Target, a CGGC domain-containing protein from Desulfatibacillum: MEKIGIIRCEKNETTCPLVGCIKPIAGKAQAYKDYEDPQLMGVFTCRCPGDNVVELAGIMKKKGIEFIHFPTCLFSTKTEDGWASEPGGFCGKLPELMKAVHEATGLPVVAGTGHLPKGHIVEVVK

Starting binder, a nanobody: QVQLQESGGGLVQAGGSLRLSCAASRSILFSNIPNWYRQPPGMQRELVATIDPYDRTNYADSVKGRFTISRDRARNTVYLQMNSLKPEDTGVYYCNAKVNRVRPDTPLDYWGQGTQVTVSS

Co-folded model of the target and the binder:
């Protein structure tokens, strides 16, 4: 059983209820396809530019979370042809945040949840 | 399936400069580790330069101060600027990328076809 945390962004907190990020966990779909039995164990909101992220990710680690995911919308956007990595998403700091979380927790940090662009390769900092 | 394509190789006189490019066929986030390798004639392939996901660079001793690796994330392209070229820099230059996965722990390993660099004396 893989214990998963999600770090969502404040920028769409009032408009996105995370269904697209969470629903694929039960089906082992999208960014979760290579897990055996993924279970969501916690979610928190990154306060842009992310000063709260290291502390709360540390709590996730201490509480037994094993994999940390950032949502797809941080690095991709919906286009007329579906979701695309070009021109990117609404988080300009995602590589730095993923590095900071990995360095603070030692956990694998995954770029993606649901709505992966077609042919997208899910990348992990570990 | 990521394809890496090197370009920019060619014939140059000693002391000259070349800029190699490695273009990826798909958008890759900054979690991979791009590398440049070279294979001199009759020798084993050797590491030349690396750039990690955080833009930290490392170089083989034989090229330090002369070569610079850099990345344009918007174009999915990694560059190798080669200055003050010497005949011993002659070889086939390969681009490599290692992309981590959740599982298995072994990263995906992608190689380009290589580009010839020839430095005449």
């Amino acid at each position: 059983m893989e214990k998963i945390g999600i770090i969502r962004c404040e920028k769409n907190e009032t408009t996105c209820p995370l269904v697209g990020c969470i629903k694929p966990i039960a089906g082992k779909a999208q960014a979760y396809k290579d897990y055996e039995d993924p279970q969501l164990m916690g979610v928190f909101t990154c306060r842009c530019p992310g000063d709260n992220v290291v502390e709360l990710a540390g709590i996730m680690k201490k509480k037994g979370i094993e994999f940390i995911h950032f949502p797809t919308c941080l690095f991709s956007t919906k286009t007329e042809d579906g979701w695309a990595s070009e021109p990117g998403g609404f988080c300009g700091k995602l590589p730095e945040l993923m590095k900071a979380v990995h360095e603070a927790t030692g956990l694998p940090v995954v770029a993606g949840t649901g709505h992966l662009p077609k042919g997208h390769i899910v990348e992990v900092v570990k | 399936q990521v394809q890496l394509q090197e370009s920019g190789g060619g014939l140059v006189q000693a002391g000259g400069s070349l800029r190699l490019s490695c273009a990826a066929s798909r958008s890759i986030l900054f979690s991979n580790i791009p590398n440049w390798y070279r294979q001199p004639p009759g020798m084993q392939r050797e590491l030349v330069a690396t750039i990690d996901p955080y833009d930290r660079t490392n170089y083989a001793d034989s090229v330090k101060g002369r070569f610079t690796i850099s990345r344009d994330r918007a174009r999915n392209t990694v560059y190798l600027q080669m200055n003050s070229l010497k005949p011993e820099d002659t070889g086939v230059y390969y681009c490599n990328a290692k992309v981590n996965r959740v599982r298995p722990d072994t990263p995906l390993d992608y190689w380009g076809q290589g580009t010839q660099v020839t430095v005449s004396s």

The site spanned a target strand around Glu123, the neighbouring loop residues Ile121 and Lys126, a helical patch at Pro95 and Lys99, and a surface formed by Glu2, Tyr35 and Phe67. All three of the nanobody's CDR loops reached it. Numbering runs sequentially along each chain, without an antibody scheme. Every structure and binding outcome here was computed, and none was measured.

## Mutant 1: R26K and D105E

Within the binder, R26K and D105E decreased its predicted affinity for the target. Arg26 in CDR1 had hydrogen-bonded to the backbone of target Gly119, and Asp105 in CDR3 had formed a salt bridge with target Lys126. Both mutations kept the charge but altered the reach. The mutant could not be placed reliably, leaving the cause unknown, and neither was kept.

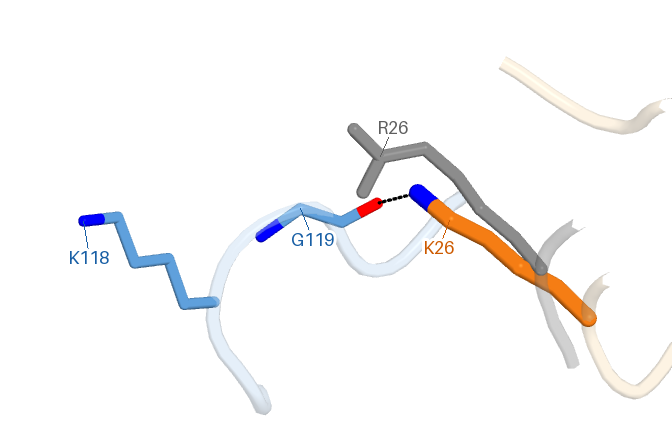
R26K near target Lys118 and Gly119, with the old side chain gray, the new one orange and target residues blue. Each close-up shows one of several predicted models, with close polar atoms joined by dashes; the text counts only contacts that most of the models share.

## Mutant 2: R101P and R103L

Engineered into the starting design, R101P and R103L loosened predicted binding. In CDR3, the backbone of Arg101 had hydrogen-bonded to target Lys126, and Arg103 had paired with target Glu2. Proline constrains the backbone and lacks an amide hydrogen, while leucine cannot form a salt bridge. Either might have mattered, but no dependable pose emerged. Both were dropped.

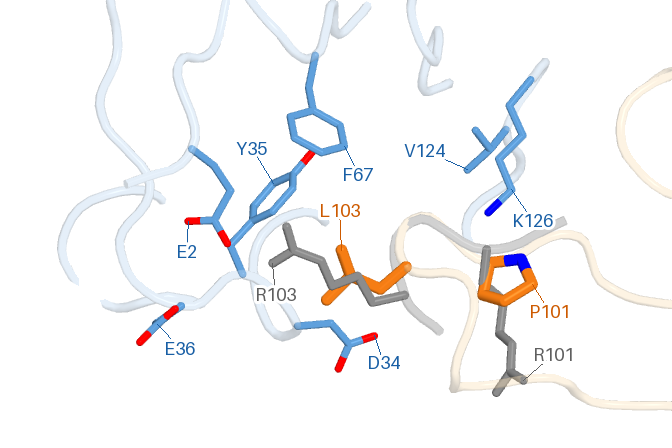
R101P and R103L with target Glu2, Tyr35, Phe67 and Lys126.

## Mutant 3: S31V and Y54I

S31V and Y54I left the binder's predicted hold on the target tighter. Ser31 in CDR1 had hydrogen-bonded to target Glu123. Val31 bonded to it through the backbone and also nestled against target Pro95, Met98 and Val125. In CDR2, Tyr54 had rested on target Lys99, whereas Ile54 lay against Glu96.

Covering that nonpolar patch plausibly outweighed the loss of binder Leu29's backbone bond to Glu123, although the credit belonged to the pair. This became the best design so far.

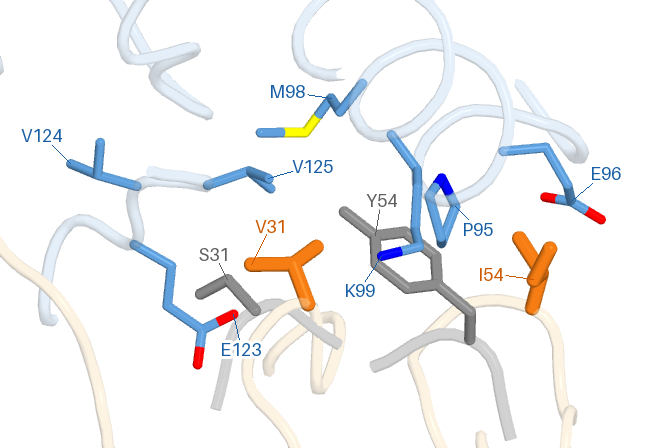
S31V and Y54I with target Pro95, Glu96, Met98, Lys99, Glu123 and Val125.

## Mutant 4: P53S and P104S

The P53S and P104S mutant was predicted to bind far more tightly than the best design so far. In CDR2, Pro53 had only grazed target Pro95, and Ser53 grazed Pro95 and Lys99. In CDR3, Pro104 had brushed target Lys126, whereas Ser104 made a backbone hydrogen bond to it.

Binder Leu29 regained its bond to target Glu123, Ile54 reached target Pro95, and Arg103 met target Asp34, although Asp105 lost its salt bridge. Removing the prolines may have let both loops settle more closely. Both serines were carried forward.

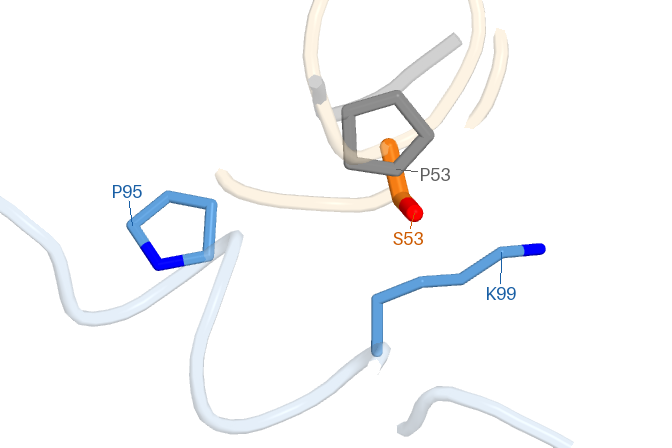
P53S beside target Pro95 and Lys99.

## Mutant 5: I28F and S53D

The I28F and S53D changes greatly decreased predicted affinity. Ile28 in CDR1 had leaned on target Ile121, and Ser53 had sat lightly by target Pro95 and Lys99. Phenylalanine added bulk, and aspartate added a charge that is costly to bury. Without a trustworthy pose, neither could be singled out, and both were discarded.

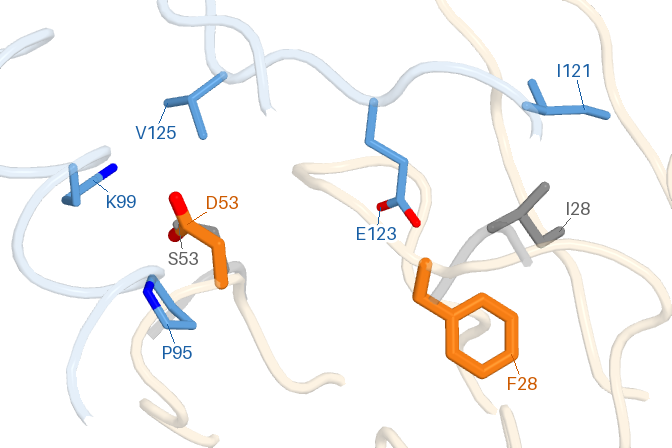
I28F and S53D, laid onto the earlier design's pose, with target Pro95, Lys99 and Ile121.

## Mutant 6: F30Y and S53T

Introduced into the best design so far, F30Y and S53T roughly preserved predicted binding. Like Phe30 in CDR1, Tyr30 lay against target Phe75, Leu94 and Pro95 and kept a backbone bond to Glu123. Thr53 pressed more fully on Pro95, while binder Ile54 lost that contact, perhaps an even trade. Neither mutation was adopted.

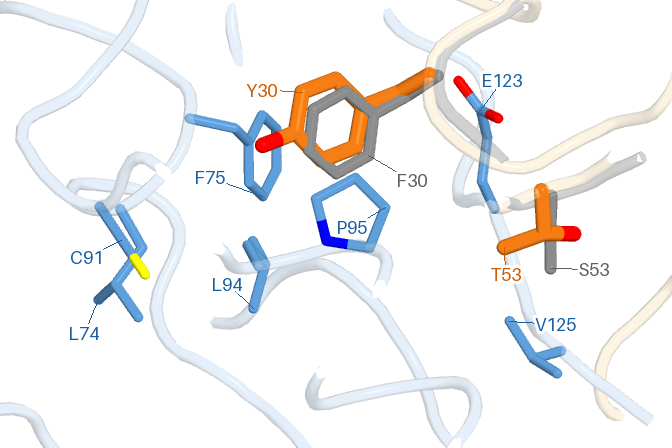
F30Y and S53T with target Phe75, Leu94, Pro95 and Glu123.

## Mutant 7: L29M and F30M

L29M and F30M left the predicted grip looser. In CDR1, Leu29's backbone bond to target Glu123 gave way to a glancing touch from Met29. Met30 retained the contacts of Phe30, but binder Val31, Ile54 and framework Arg73 all came away from target Pro95. Flexible methionines may have braced the loop less well. Both were set aside.

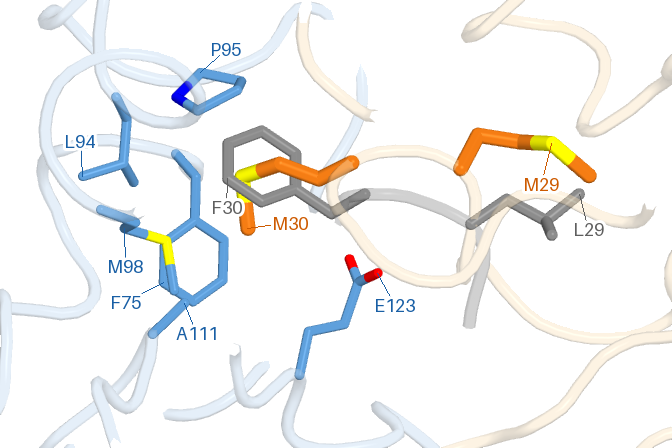
L29M and F30M with target Phe75, Leu94, Pro95 and Glu123.

## Mutant 8: S27I and L29F

The S27I and L29F mutant was expected to bind less tightly than the best design so far. Ser27 in CDR1 had hydrogen-bonded to target Ser85 and touched His120, whereas Ile27 merely skimmed Glu123. Phe29 kept the backbone bond to Glu123.

Binder Arg26 gained a backbone bond to target Ile121, but Ile28 moved from Ile121 to target Phe75 and Ser85, and binder Ile54 and Arg73 left Pro95. The loop apparently shifted at the expense of the helical patch. Neither mutation was kept.

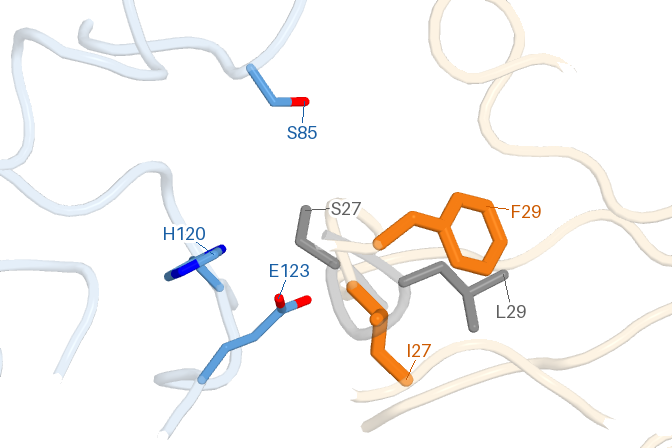
S27I and L29F with target Ser85, His120 and Glu123.

## Mutant 9: F30Y and S53R

Together, F30Y and S53R sharply decreased predicted affinity. Tyr30 kept the nonpolar contacts of Phe30 but exchanged the bond to target Glu123 for one to the backbone of target Cys91. Arg53 stretched across target Pro95 and Val125, which serine had not covered.

Since Tyr30 had been tolerated alongside Thr53, arginine was the likelier cause, perhaps because it brought bulk and positive charge near target Lys99. The pair was dropped.

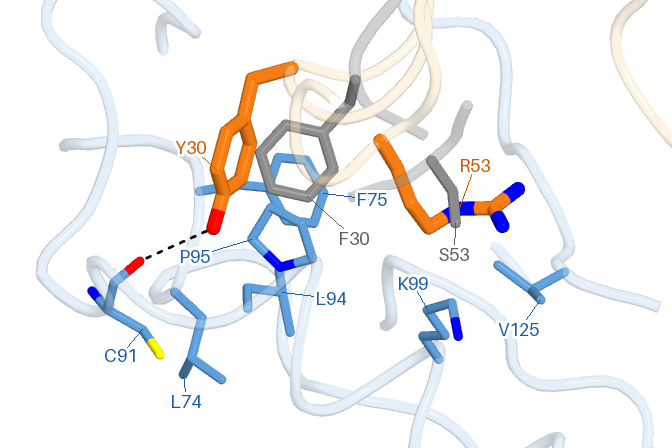
F30Y and S53R with target Phe75, Cys91, Pro95, Lys99 and Val125.

## Mutant 10: V31S and I54Y

Engineered into the best design so far, V31S and I54Y greatly loosened predicted binding. They restored the starting residues, removing the valine that met target Pro95, Met98 and Val125 and the isoleucine that met Pro95, Glu96 and Lys99. No reliable pose resulted. The aliphatic pair evidently still mattered with both prolines gone, and it stayed.

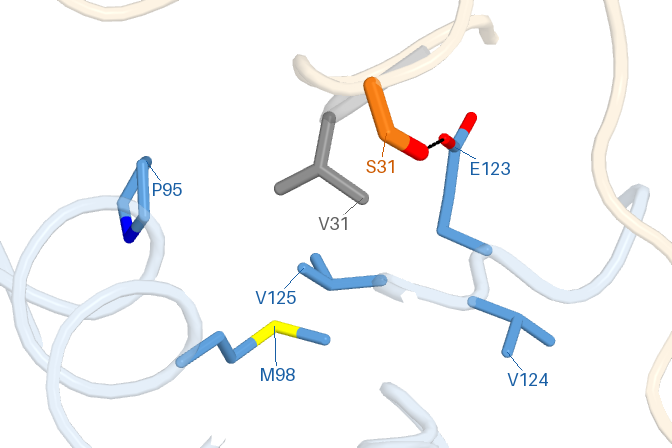
V31S with target Pro95, Met98, Glu123 and Val125.

## Mutant 11: S27K and V31R

S27K and V31R left the predicted hold much looser. Lysine replaced the small serine bonded to target Ser85, and arginine replaced the valine among target Pro95, Met98 and Val125. A long, charged side chain would seem ill-suited to that nonpolar patch, but the mutant could not be positioned with confidence to check this. Both were rejected.

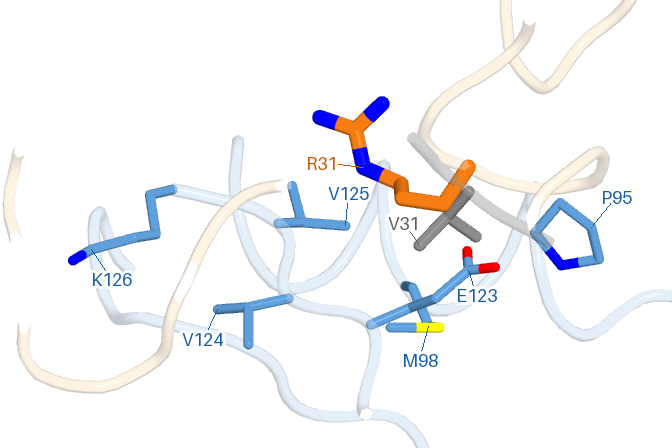
V31R with target Pro95, Met98, Glu123 and Val125.

## Mutant 12: I28H and R103K

The I28H and R103K mutant was predicted to bind far less tightly than the best design so far. His28 gave up isoleucine's contact with target Ile121 and hydrogen-bonded to target Ser85. Binder Arg26 also left Ile121, and Ile54 left target Pro95.

Like arginine, Lys103 formed a salt bridge with target Glu2 and lay against Asp34, Tyr35 and Phe67, though it fitted less snugly against Glu2. The clearest change was thus in CDR1, where new polar bonds seemingly failed to repay lost nonpolar contact. Neither mutation was retained.

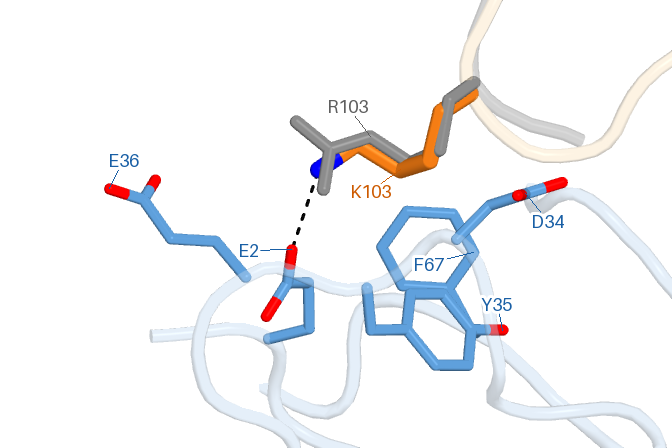
R103K with target Glu2, Asp34, Tyr35 and Phe67.

## Mutant 13: F30L and R101Q

The F30L and R101Q changes decreased predicted affinity. Leu30 kept the contacts with target Phe75, Leu94, Pro95 and Glu123, and Gln101 kept the backbone bond to target Lys126. However, binder Leu29 lost its bond to Glu123, and Val31 and Arg73 withdrew from Pro95. As with methionine, losing the ring at position 30 may have unsettled its neighbours, though neither substitution was tested alone. Both mutations were discarded.

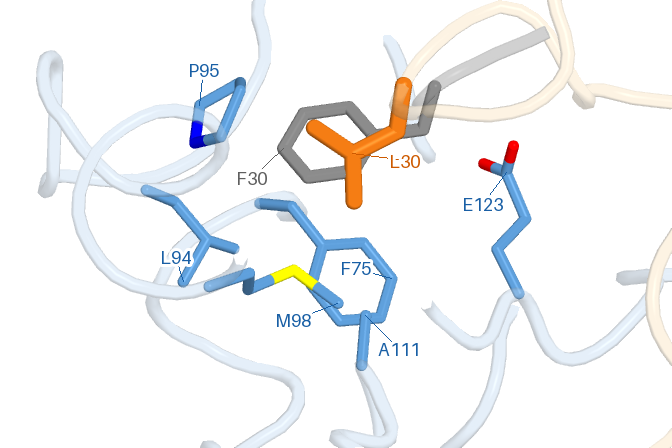
F30L with target Phe75, Leu94, Pro95 and Glu123.

## Mutant 14: L29D and R103K

Placed in the best design so far, L29D and R103K greatly loosened predicted binding. Lys103 again kept the salt bridge to target Glu2, but Asp29 made no lasting target contact. Binder Asn32 lost its hydrogen bonds to target Glu123 and Val31 left Pro95, although Phe30 gained contact with target Ala111 and Glu123.

Repulsion between Asp29 and Glu123 was a plausible cause. However, both mutants carrying Lys103 fared poorly, so it could have contributed. Neither mutation was kept.

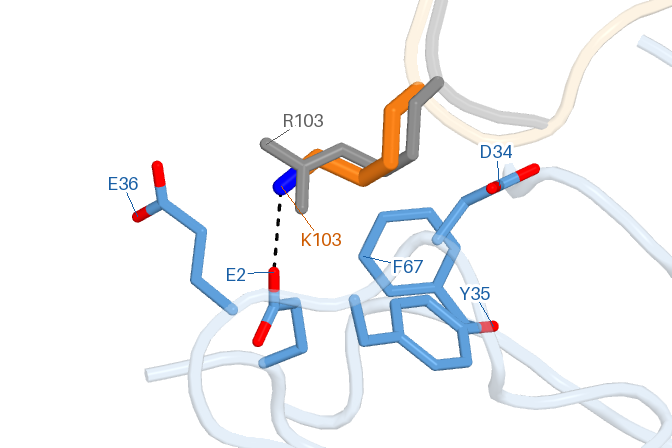
R103K with target Glu2, Asp34, Tyr35 and Phe67.

## Mutant 15: S27M and I28L

S27M and I28L left the predicted hold about as it was. Met27 gave up the hydrogen bond to target Ser85, but lay along target Phe75, Ser85 and His120 and formed a backbone bond with Ile121. Leu28 stayed against Ile121, which binder Val2 also reached. The new contacts apparently balanced the loss, and the pair was not adopted.

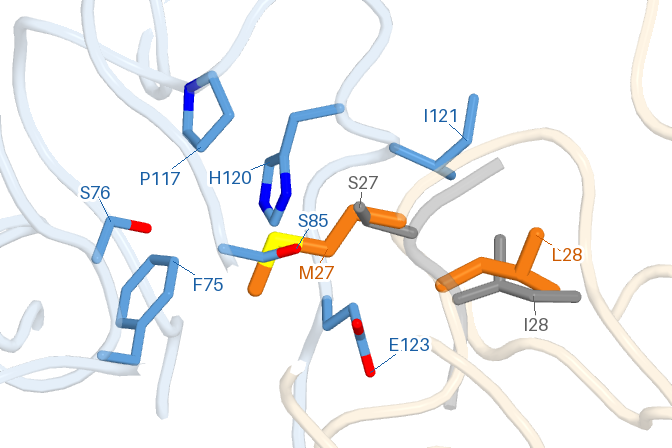
S27M and I28L with target Phe75, Ser85, His120 and Ile121.

## The resulting design

The best design overall was mutant 4, carrying S31V, P53S, Y54I and P104S: QVQLQESGGGLVQAGGSLRLSCAASRSILFVNIPNWYRQPPGMQRELVATIDSIDRTNYADSVKGRFTISRDRARNTVYLQMNSLKPEDTGVYYCNAKVNRVRSDTPLDYWGQGTQVTVSS

It was predicted to bind far better than the starting nanobody, with a moderately confident interface.

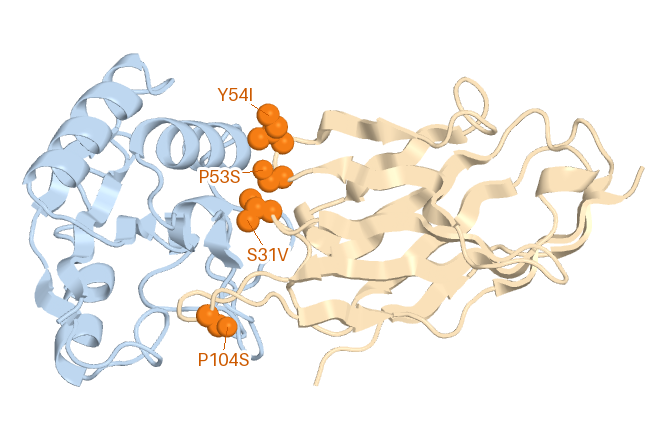
The final complex, with the target pale blue, the binder pale orange and the side chains that differ from the start as orange spheres.

Against this target, the predictions favored a CDR1 that hydrogen-bonded to target Glu123 through positions 29 to 32 while covering the nonpolar surface nearby. That meant an aliphatic residue at 28 against target Ile121, leucine at 29, an aromatic ring at 30 against Phe75, Leu94 and Pro95, and valine at 31 against Pro95, Met98 and Val125. In CDR2, they favored serine or threonine at 53 and isoleucine at 54 over the target's helical patch.

In CDR3, the favored design made backbone bonds to target Lys126 from positions 101, 102 and 104, with Val102 against target Tyr35 and Phe67 and Arg103 paired with Glu2. The predictions argued against prolines at 53, 101 and 104, charged residues at 29, 31 and 53, and changes that drew the binder off target Pro95. Because mutations came in pairs, these single-position preferences remained inferences.